Student: The target is a helix-turn-helix transcriptional regulator from an uncultured Oscillibacter species.

Target sequence: MDVKLGIPDILGETIQTCRLNRAVKAEEMLQLLNCSAHHYSAIENGHSHPSYNALIAILRYLCIDPNVFVYPEKEHLDLKRLQMIHAVETCDEEQLNFLIAVWNGLPKK

Starting binder: SEESERIRRRIEYRIRRAQYLSMISLLDLIIELLREQGDSPKIRELIEQAERMKEKSKRKMREDEAALQ

A model of the two together, with the target as the first chain:
């Protein structure tokens, strides 16, 4: 009763690419997941999929946007747009007020 | 446990680092746009504000990095 998705399975390579870009060693992932080196290697090379909980832990630890592999056919936002969205979502009140003032064309009154 | 707490701290660090980098990138864009508006006392003040906020984010990032083992 497996559902056929009809999209490329890029999860393993996405995990590996993000891990390497963040300079995270594979040993660190073994500690995160409490798994063997063989098991983790199989995840990154696409021979197996992580469990739901392992997937969530990996995505959070490596700050991976799941849309990359959930919607590979969609045009994804470029890095600049993603950074702007993230900054607005997480900024403090002083930063937010400054951004609003710039957006409105007026300094704080 | 000690191992769970260590992992939690590294996750929090990575999340916070991403936040600082995103804010720095946004402020860089804002500074660029403000310079395109011209050179007035108001524009200079806004750029100075953006630079101060950017340096605050960089400082916090350095402090978080130093605290992590």
């Amino acid at each position: 009763m497996d559902v056929k998705l009809g999209i490329p399975d890029i999860l393993g390579e996405t995990i590996q690419t993000c891990r390497l870009n963040r300079a995270v060693k594979a040993e660190e992932m073994l500690q995160l997941l409490n798994c063997s080196a063989h098991h983790y290697s199989a995840i990154e090379n696409g021979h197996s999929h992580p469990s739901y909980n392992a997937l969530i832990a990996i995505l959070r630890y490596l700050c991976i946007d799941p849309n990359v592999f959930v919607y590979p056919e969609k045009e994804h936002l470029d890095l600049k747009r993603l950074q702007m969205i993230h900054a607005v979502e997480t900024c403090d009140e002083e930063q937010l007020n400054f951004l609003i003032a710039v957006w409105n064309g007026l300094p704080k009154k | 446990s000690e191992e769970s707490e260590r992992i939690r701290r590294r996750i929090e660090y990575r999340i916070r680092r991403a936040q600082y980098l995103s804010m720095i990138s946004l402020l860089d864009l804002i500074i660029e746009l403000l310079r395109e508006q011209g050179d007035s006392p108001k524009i200079r003040e806004l750029i100075e504000q953006a630079e101060r906020m950017k340096e605050k984010s960089k400082r916090k990032m350095r402090e978080d990095e130093a605290a992590l083992q």

Tutor: All structures and binding effects here are computed estimates that still need experimental confirmation.

Student: The starting binder has no reliable placement, so its I7 has no defined contacts. Is I7L predicted to give the target a stronger partner?

Tutor: No, a roughly equivalent one. L7 rests against target L32, but that apparently adds little, and we keep the starting design.

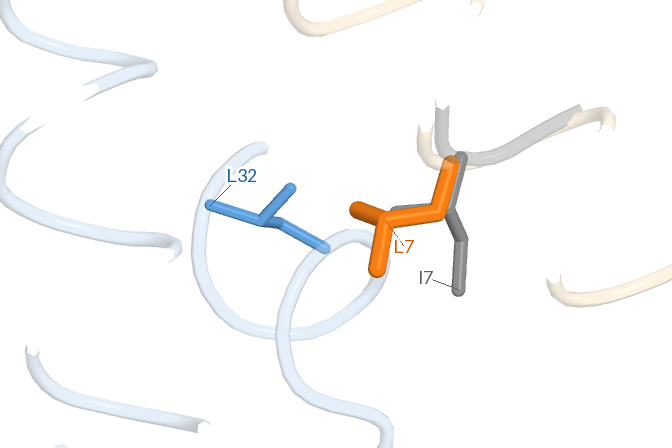
I7L beside target L32, with old side chains gray, new ones orange and target residues blue. Dashes in these pictures mark polar contacts in a single prediction; the text follows the consensus of the predictions, so the two can differ.

Student: Binder I30 and A50 also lack defined contacts. Up, down or flat: predicted binding after I30L+A50K?

Tutor: Down. The binder still has no dependable pose, so contacts cannot explain the drop.

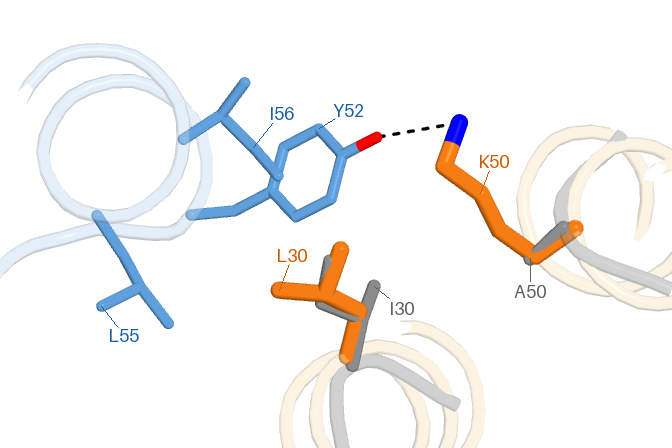
I30L+A50K with target Y52, L55 and I56.

Student: S25F+L46F changes one unplaced residue in each binder helix. Is it predicted to bind less well than the start?

Tutor: No, better, and it becomes the best design so far. F25 packs against target K80 and Q83, and F46 against A101 and V102. The rings probably supply nonpolar surface that settles the binder, though neither earns the credit alone.

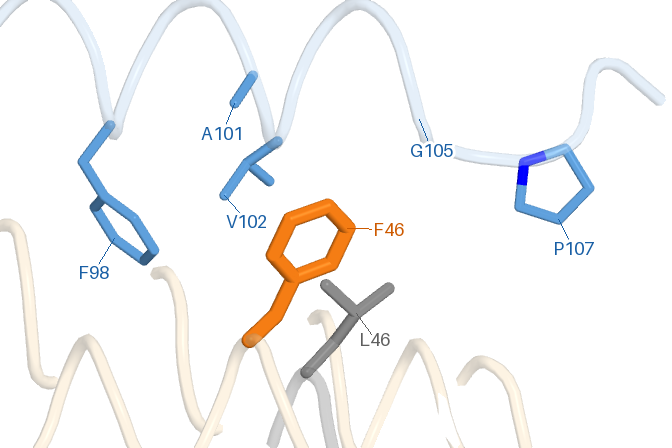
L46F with target F98, A101, V102, G105 and P107.

Student: Binder S22 hydrogen-bonds to target H86 and also touches A87. Would S22L make a stronger or weaker candidate?

Tutor: Much weaker, the predictions suggest, with no reliable pose. Leucine lacks the hydroxyl for that bond and may be too bulky here.

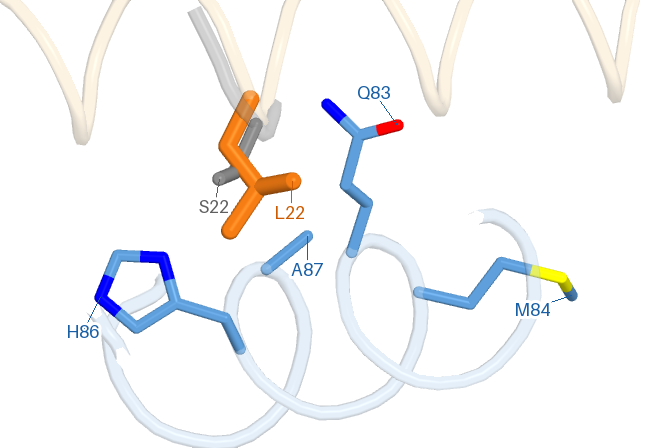
S22L with target Q83, M84, H86 and A87.

Student: Binder I11 touches target L32 and Y61, while S22 bonds to H86. True or false: I11L+S22V costs predicted binding.

Tutor: True, a great deal, and the pose becomes uncertain. Valine, like leucine, cannot replace serine's hydrogen bond, though I11L may contribute.

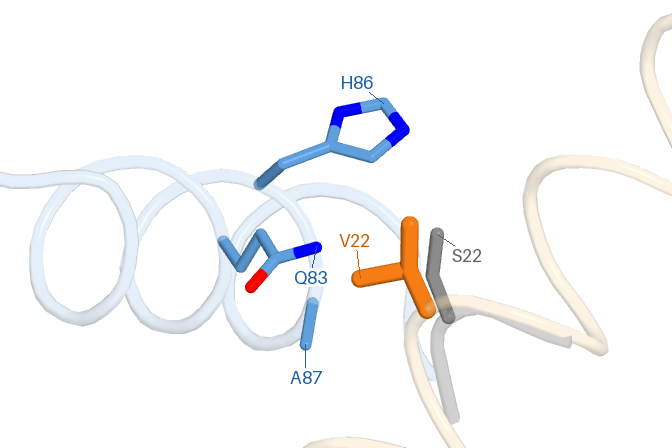
S22V with target Q83, H86 and A87.

Student: Binder R14 forms a salt bridge with target E28 and touches Y61; R17 has no steady partner. Claim: R14F+R17K is predicted to beat the best design so far. Agree?

Tutor: Agree, and both mutations carry forward. F14 packs against target Q31, L32 and Y61, while K17 takes over the E28 salt bridge. Binder R10 and A18 also gain contacts, though I11 leaves Y61. The pair plausibly covers a nonpolar patch while keeping the acid paired.

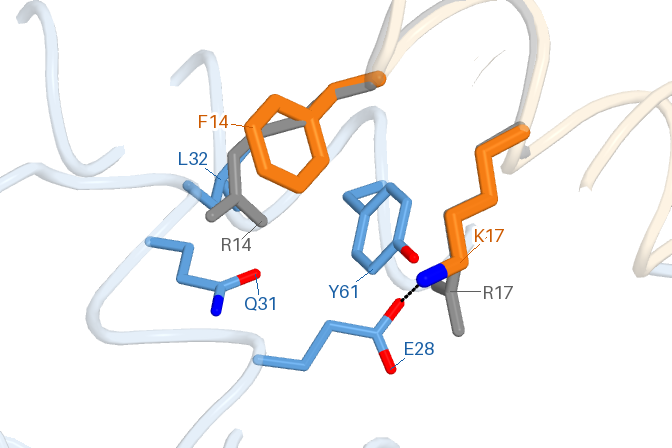
R14F+R17K with target E28, Q31, L32 and Y61.

Student: Binder K17 pairs with target E28, and F46 touches A101, V102 and G105. Should K17L+F46E give the target a stronger partner?

Tutor: No, a far weaker one is predicted, with no clear placement. It removes a charge partner and puts an acid against nonpolar surface; either could be responsible.

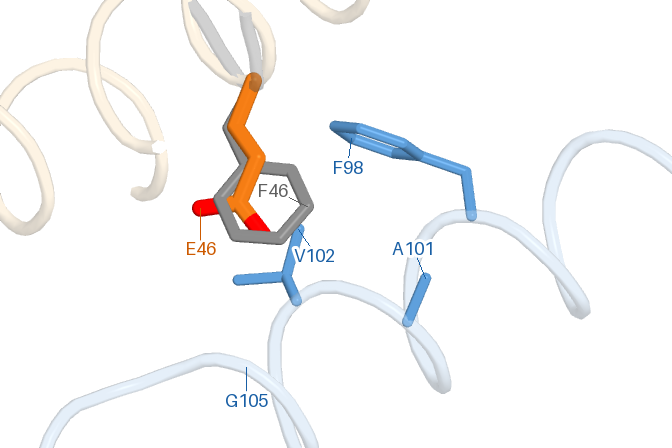
F46E with target F98, A101, V102 and G105.

Student: Binder Q19 touches target T90, and L34 grazes V102 and L106. Does predicted binding go up, down or stay flat after Q19L+L34I?

Tutor: Sharply down, and the pose is no longer trustworthy. Those modest contacts hardly explain it, although isoleucine may suit the helix less than leucine.

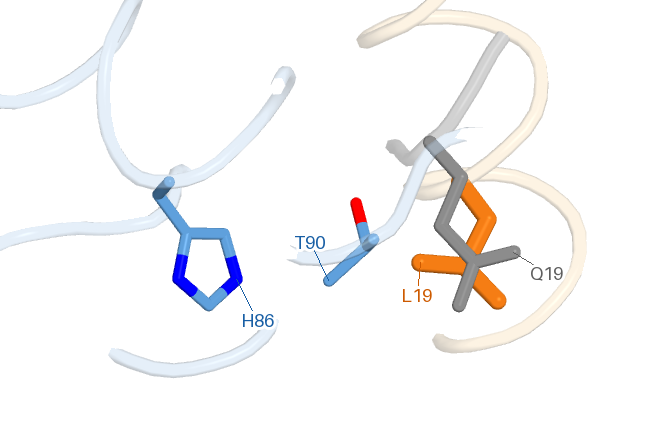
Q19L with target H86 and T90.

Student: Binder F25 lies against target K80 and Q83. Is F25I expected to bind less well than the best design so far?

Tutor: Yes, less well. I25 keeps Q83 but loses K80, suggesting that the ring's reach matters beyond being nonpolar.

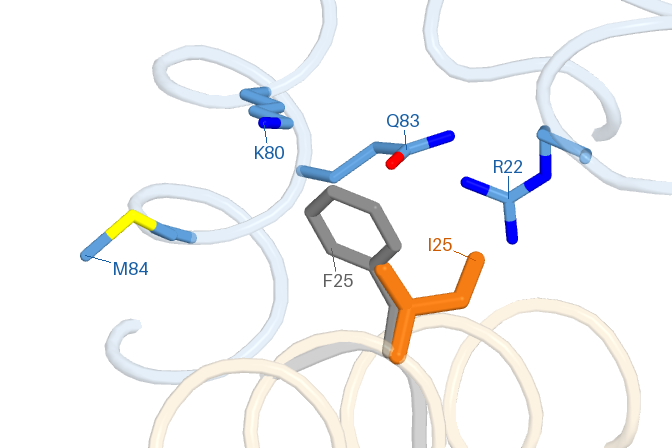
F25I with target R22, K80, Q83 and M84.

Student: Binder K17 bridges to target E28, and S57 only brushes Q95. Is K17H+S57N a stronger or weaker candidate?

Tutor: Far weaker, by prediction. N57 still brushes Q95, but H17 has no steady partner, probably because histidine is shorter and mostly uncharged. Binder R10 and A18 lose hydrogen bonds and L29 leaves target K80, although F46 gains F98. The mutations' effects cannot be separated.

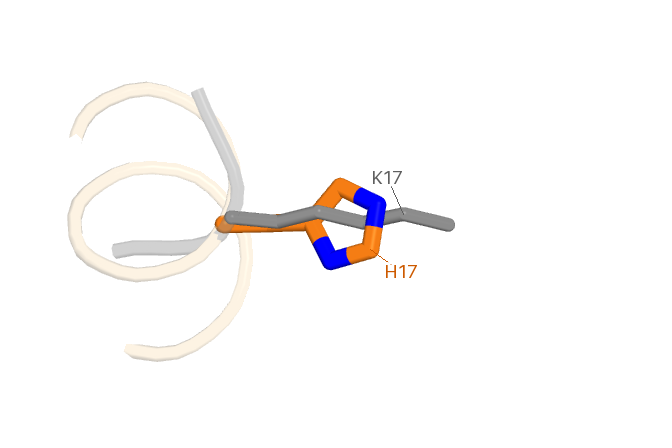
Close-up of binder mutation K17H.

Student: Binder F14 covers target Q31, L32 and Y61, while L34 skims V102 and L106. True or false: F14L+L34A costs predicted binding.

Tutor: True, heavily, leaving no reliable pose. Leucine may cover too little of the patch, but shortening L34 could matter too.

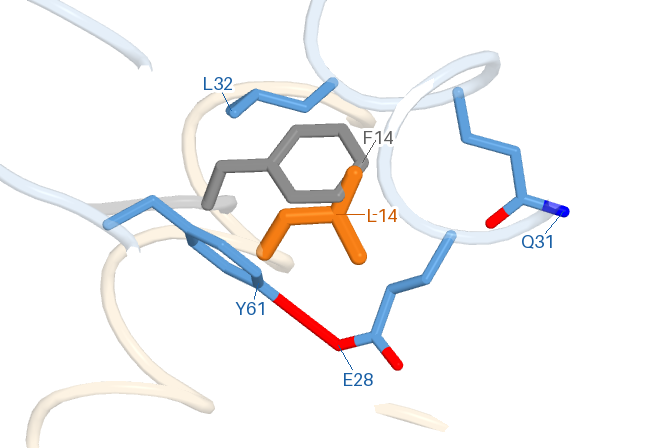
F14L with target E28, Q31, L32 and Y61.

Student: Binder L33 grazes target L106, and M53 lies against E94, Q95 and F98. Claim: L33I+M53A improves predicted binding. Agree?

Tutor: Disagree; it comes out worse. Neither new residue holds a steady contact, and binder A18 and S22 lose hydrogen bonds to target R22. Losing methionine's long side chain is a plausible cause, though it is not isolated.

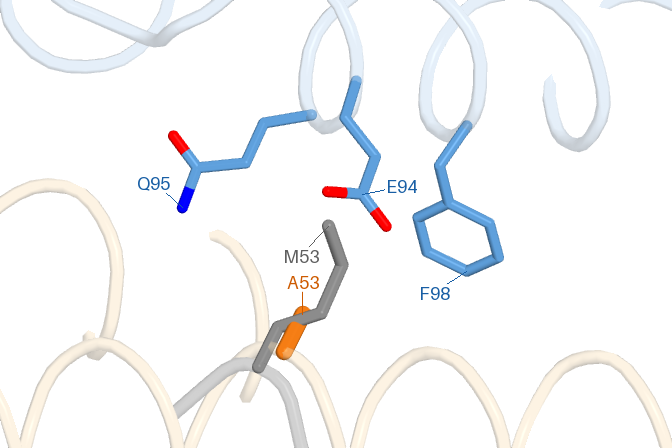
M53A with target E94, Q95 and F98.

Student: Binder R10 hydrogen-bonds to the backbone of target Q31 and L32. Is R10N predicted to make a stronger partner?

Tutor: Yes, much stronger, and it is now the best design so far. N10 makes the same bonds, while binder A18 loses its bond to target R22 and F46 leaves G105, so contacts don't explain the gain. Perhaps the shorter side chain gives up less flexibility on binding.

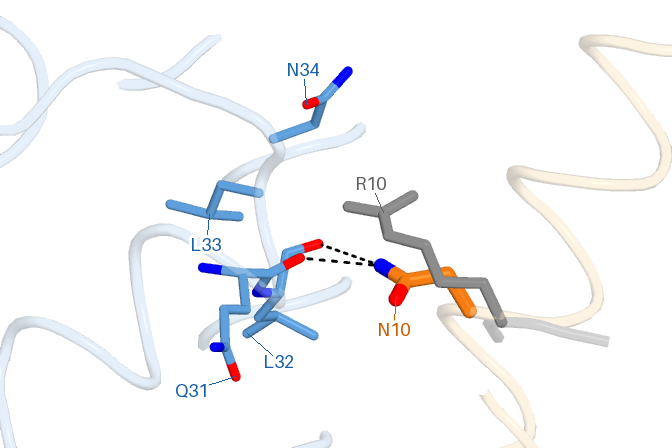
R10N with target Q31, L32, L33 and N34.

Student: Binder F14 now touches target E28, Q31, L32 and Y61. Up, down or flat after F14S?

Tutor: Predicted binding goes far down. S14 has no steady contact, binder N10 loses both hydrogen bonds, and I15 leaves target R60. The ring seems to anchor its neighbors too.

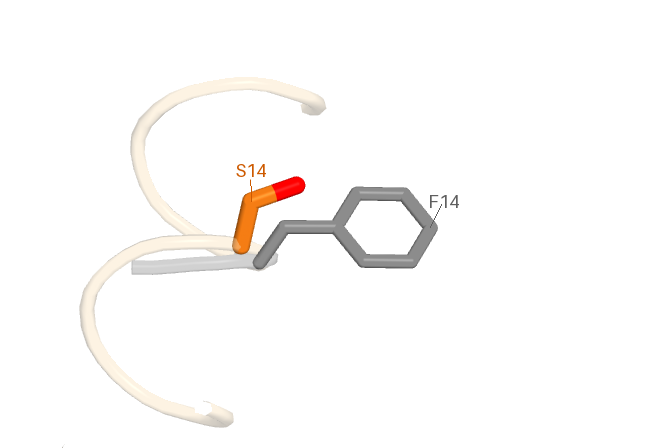
Close-up of binder mutation F14S.

Student: Binder I30 brushes target L99 and V102, and F46 sits on A101 and V102. Is I30S+F46Y predicted to bind less well?

Tutor: Yes, far less well. S30 only grazes L99, and Y46 keeps only V102. Binder L34 and Q37 gain contacts, but L29 leaves target K80. Both mutations bring hydroxyls to a nonpolar region, which probably suits it poorly.

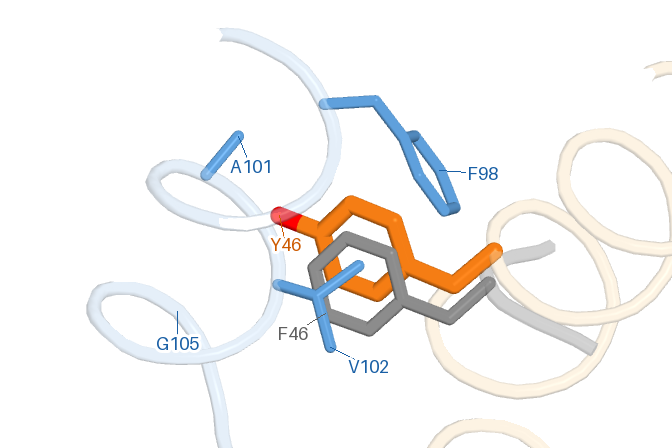
F46Y with target F98, A101, V102 and G105.

Student: Binder Q19 rests against target H86 and T90. Would Q19E be a stronger or weaker candidate?

Tutor: Neither; it is predicted to be about equal, so Q19 stays. E19 keeps both contacts, and binder F25 gains target M84. Similar shape may be what preserves the fit.

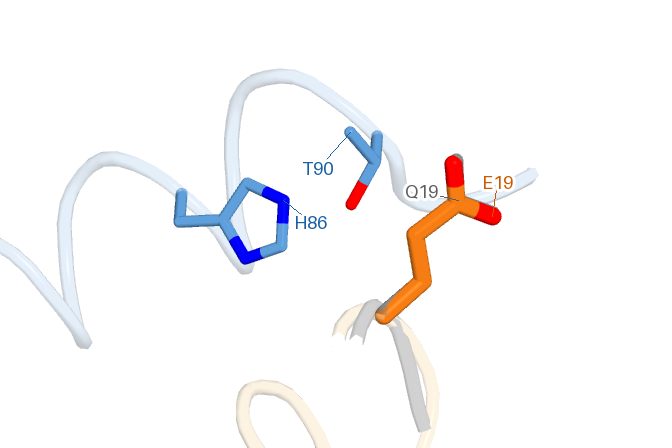
Q19E with target H86 and T90.

Student: Binder Q19 touches those same residues, and K56 forms a salt bridge with target E94. True or false: Q19L+K56Y costs predicted binding.

Tutor: True, by a wide margin. L19 keeps both contacts and binder I30 gains target V102, but Y56 has no steady partner. The missing salt bridge is a likely cause, yet both designs containing Q19L fare badly, so it may share the blame.

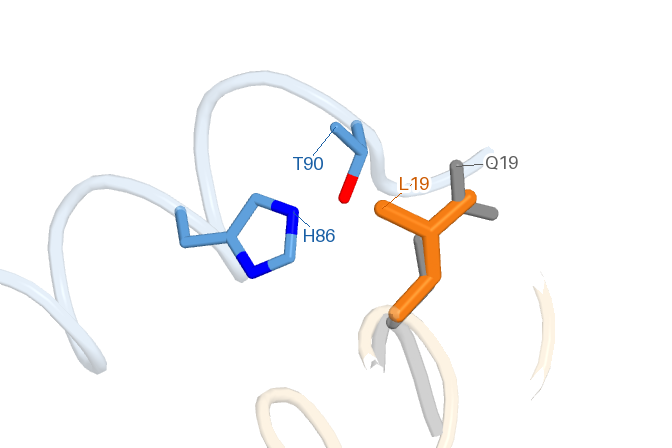
Q19L with target H86 and T90.

Student: Which design is best overall?

Tutor: The one carrying R10N+R14F+R17K+S25F+L46F. It is predicted to bind far better than the start, with a confidently modelled interface.

Its sequence: SEESERIRRNIEYFIRKAQYLSMIFLLDLIIELLREQGDSPKIREFIEQAERMKEKSKRKMREDEAALQ

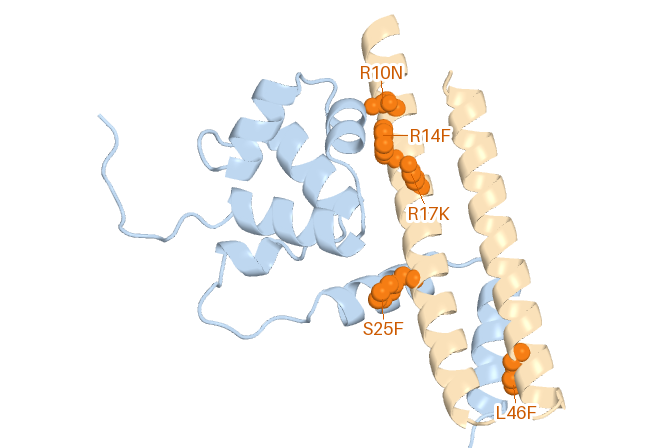
The final complex, with the target pale blue, the binder pale orange and side chains that differ from the start as orange spheres.

Student: What does this target want from a binder?

Tutor: The predictions favor aromatic rings at three binder positions: F14 on target L32 and Y61, F25 on K80 and Q83, and F46 on A101 and V102. Between them, binder M23, L26, L27, L29 and M53 add nonpolar packing around target M84, A87, F98 and L99, though none is tested alone.

They also favor well-placed polar groups: a short amide at binder 10 for the backbone of target Q31 and L32, serine at 22 for H86, and lysines at 17 and 56 for E28 and E94. Binder position 19 accepts glutamine or glutamate.

They argue against shrinking the rings at 14 or 25 and against nonpolar replacements at 22. With less certainty, because those mutations come in pairs, they also disfavor removing either lysine, trimming M53 or adding polarity at 30 and 46.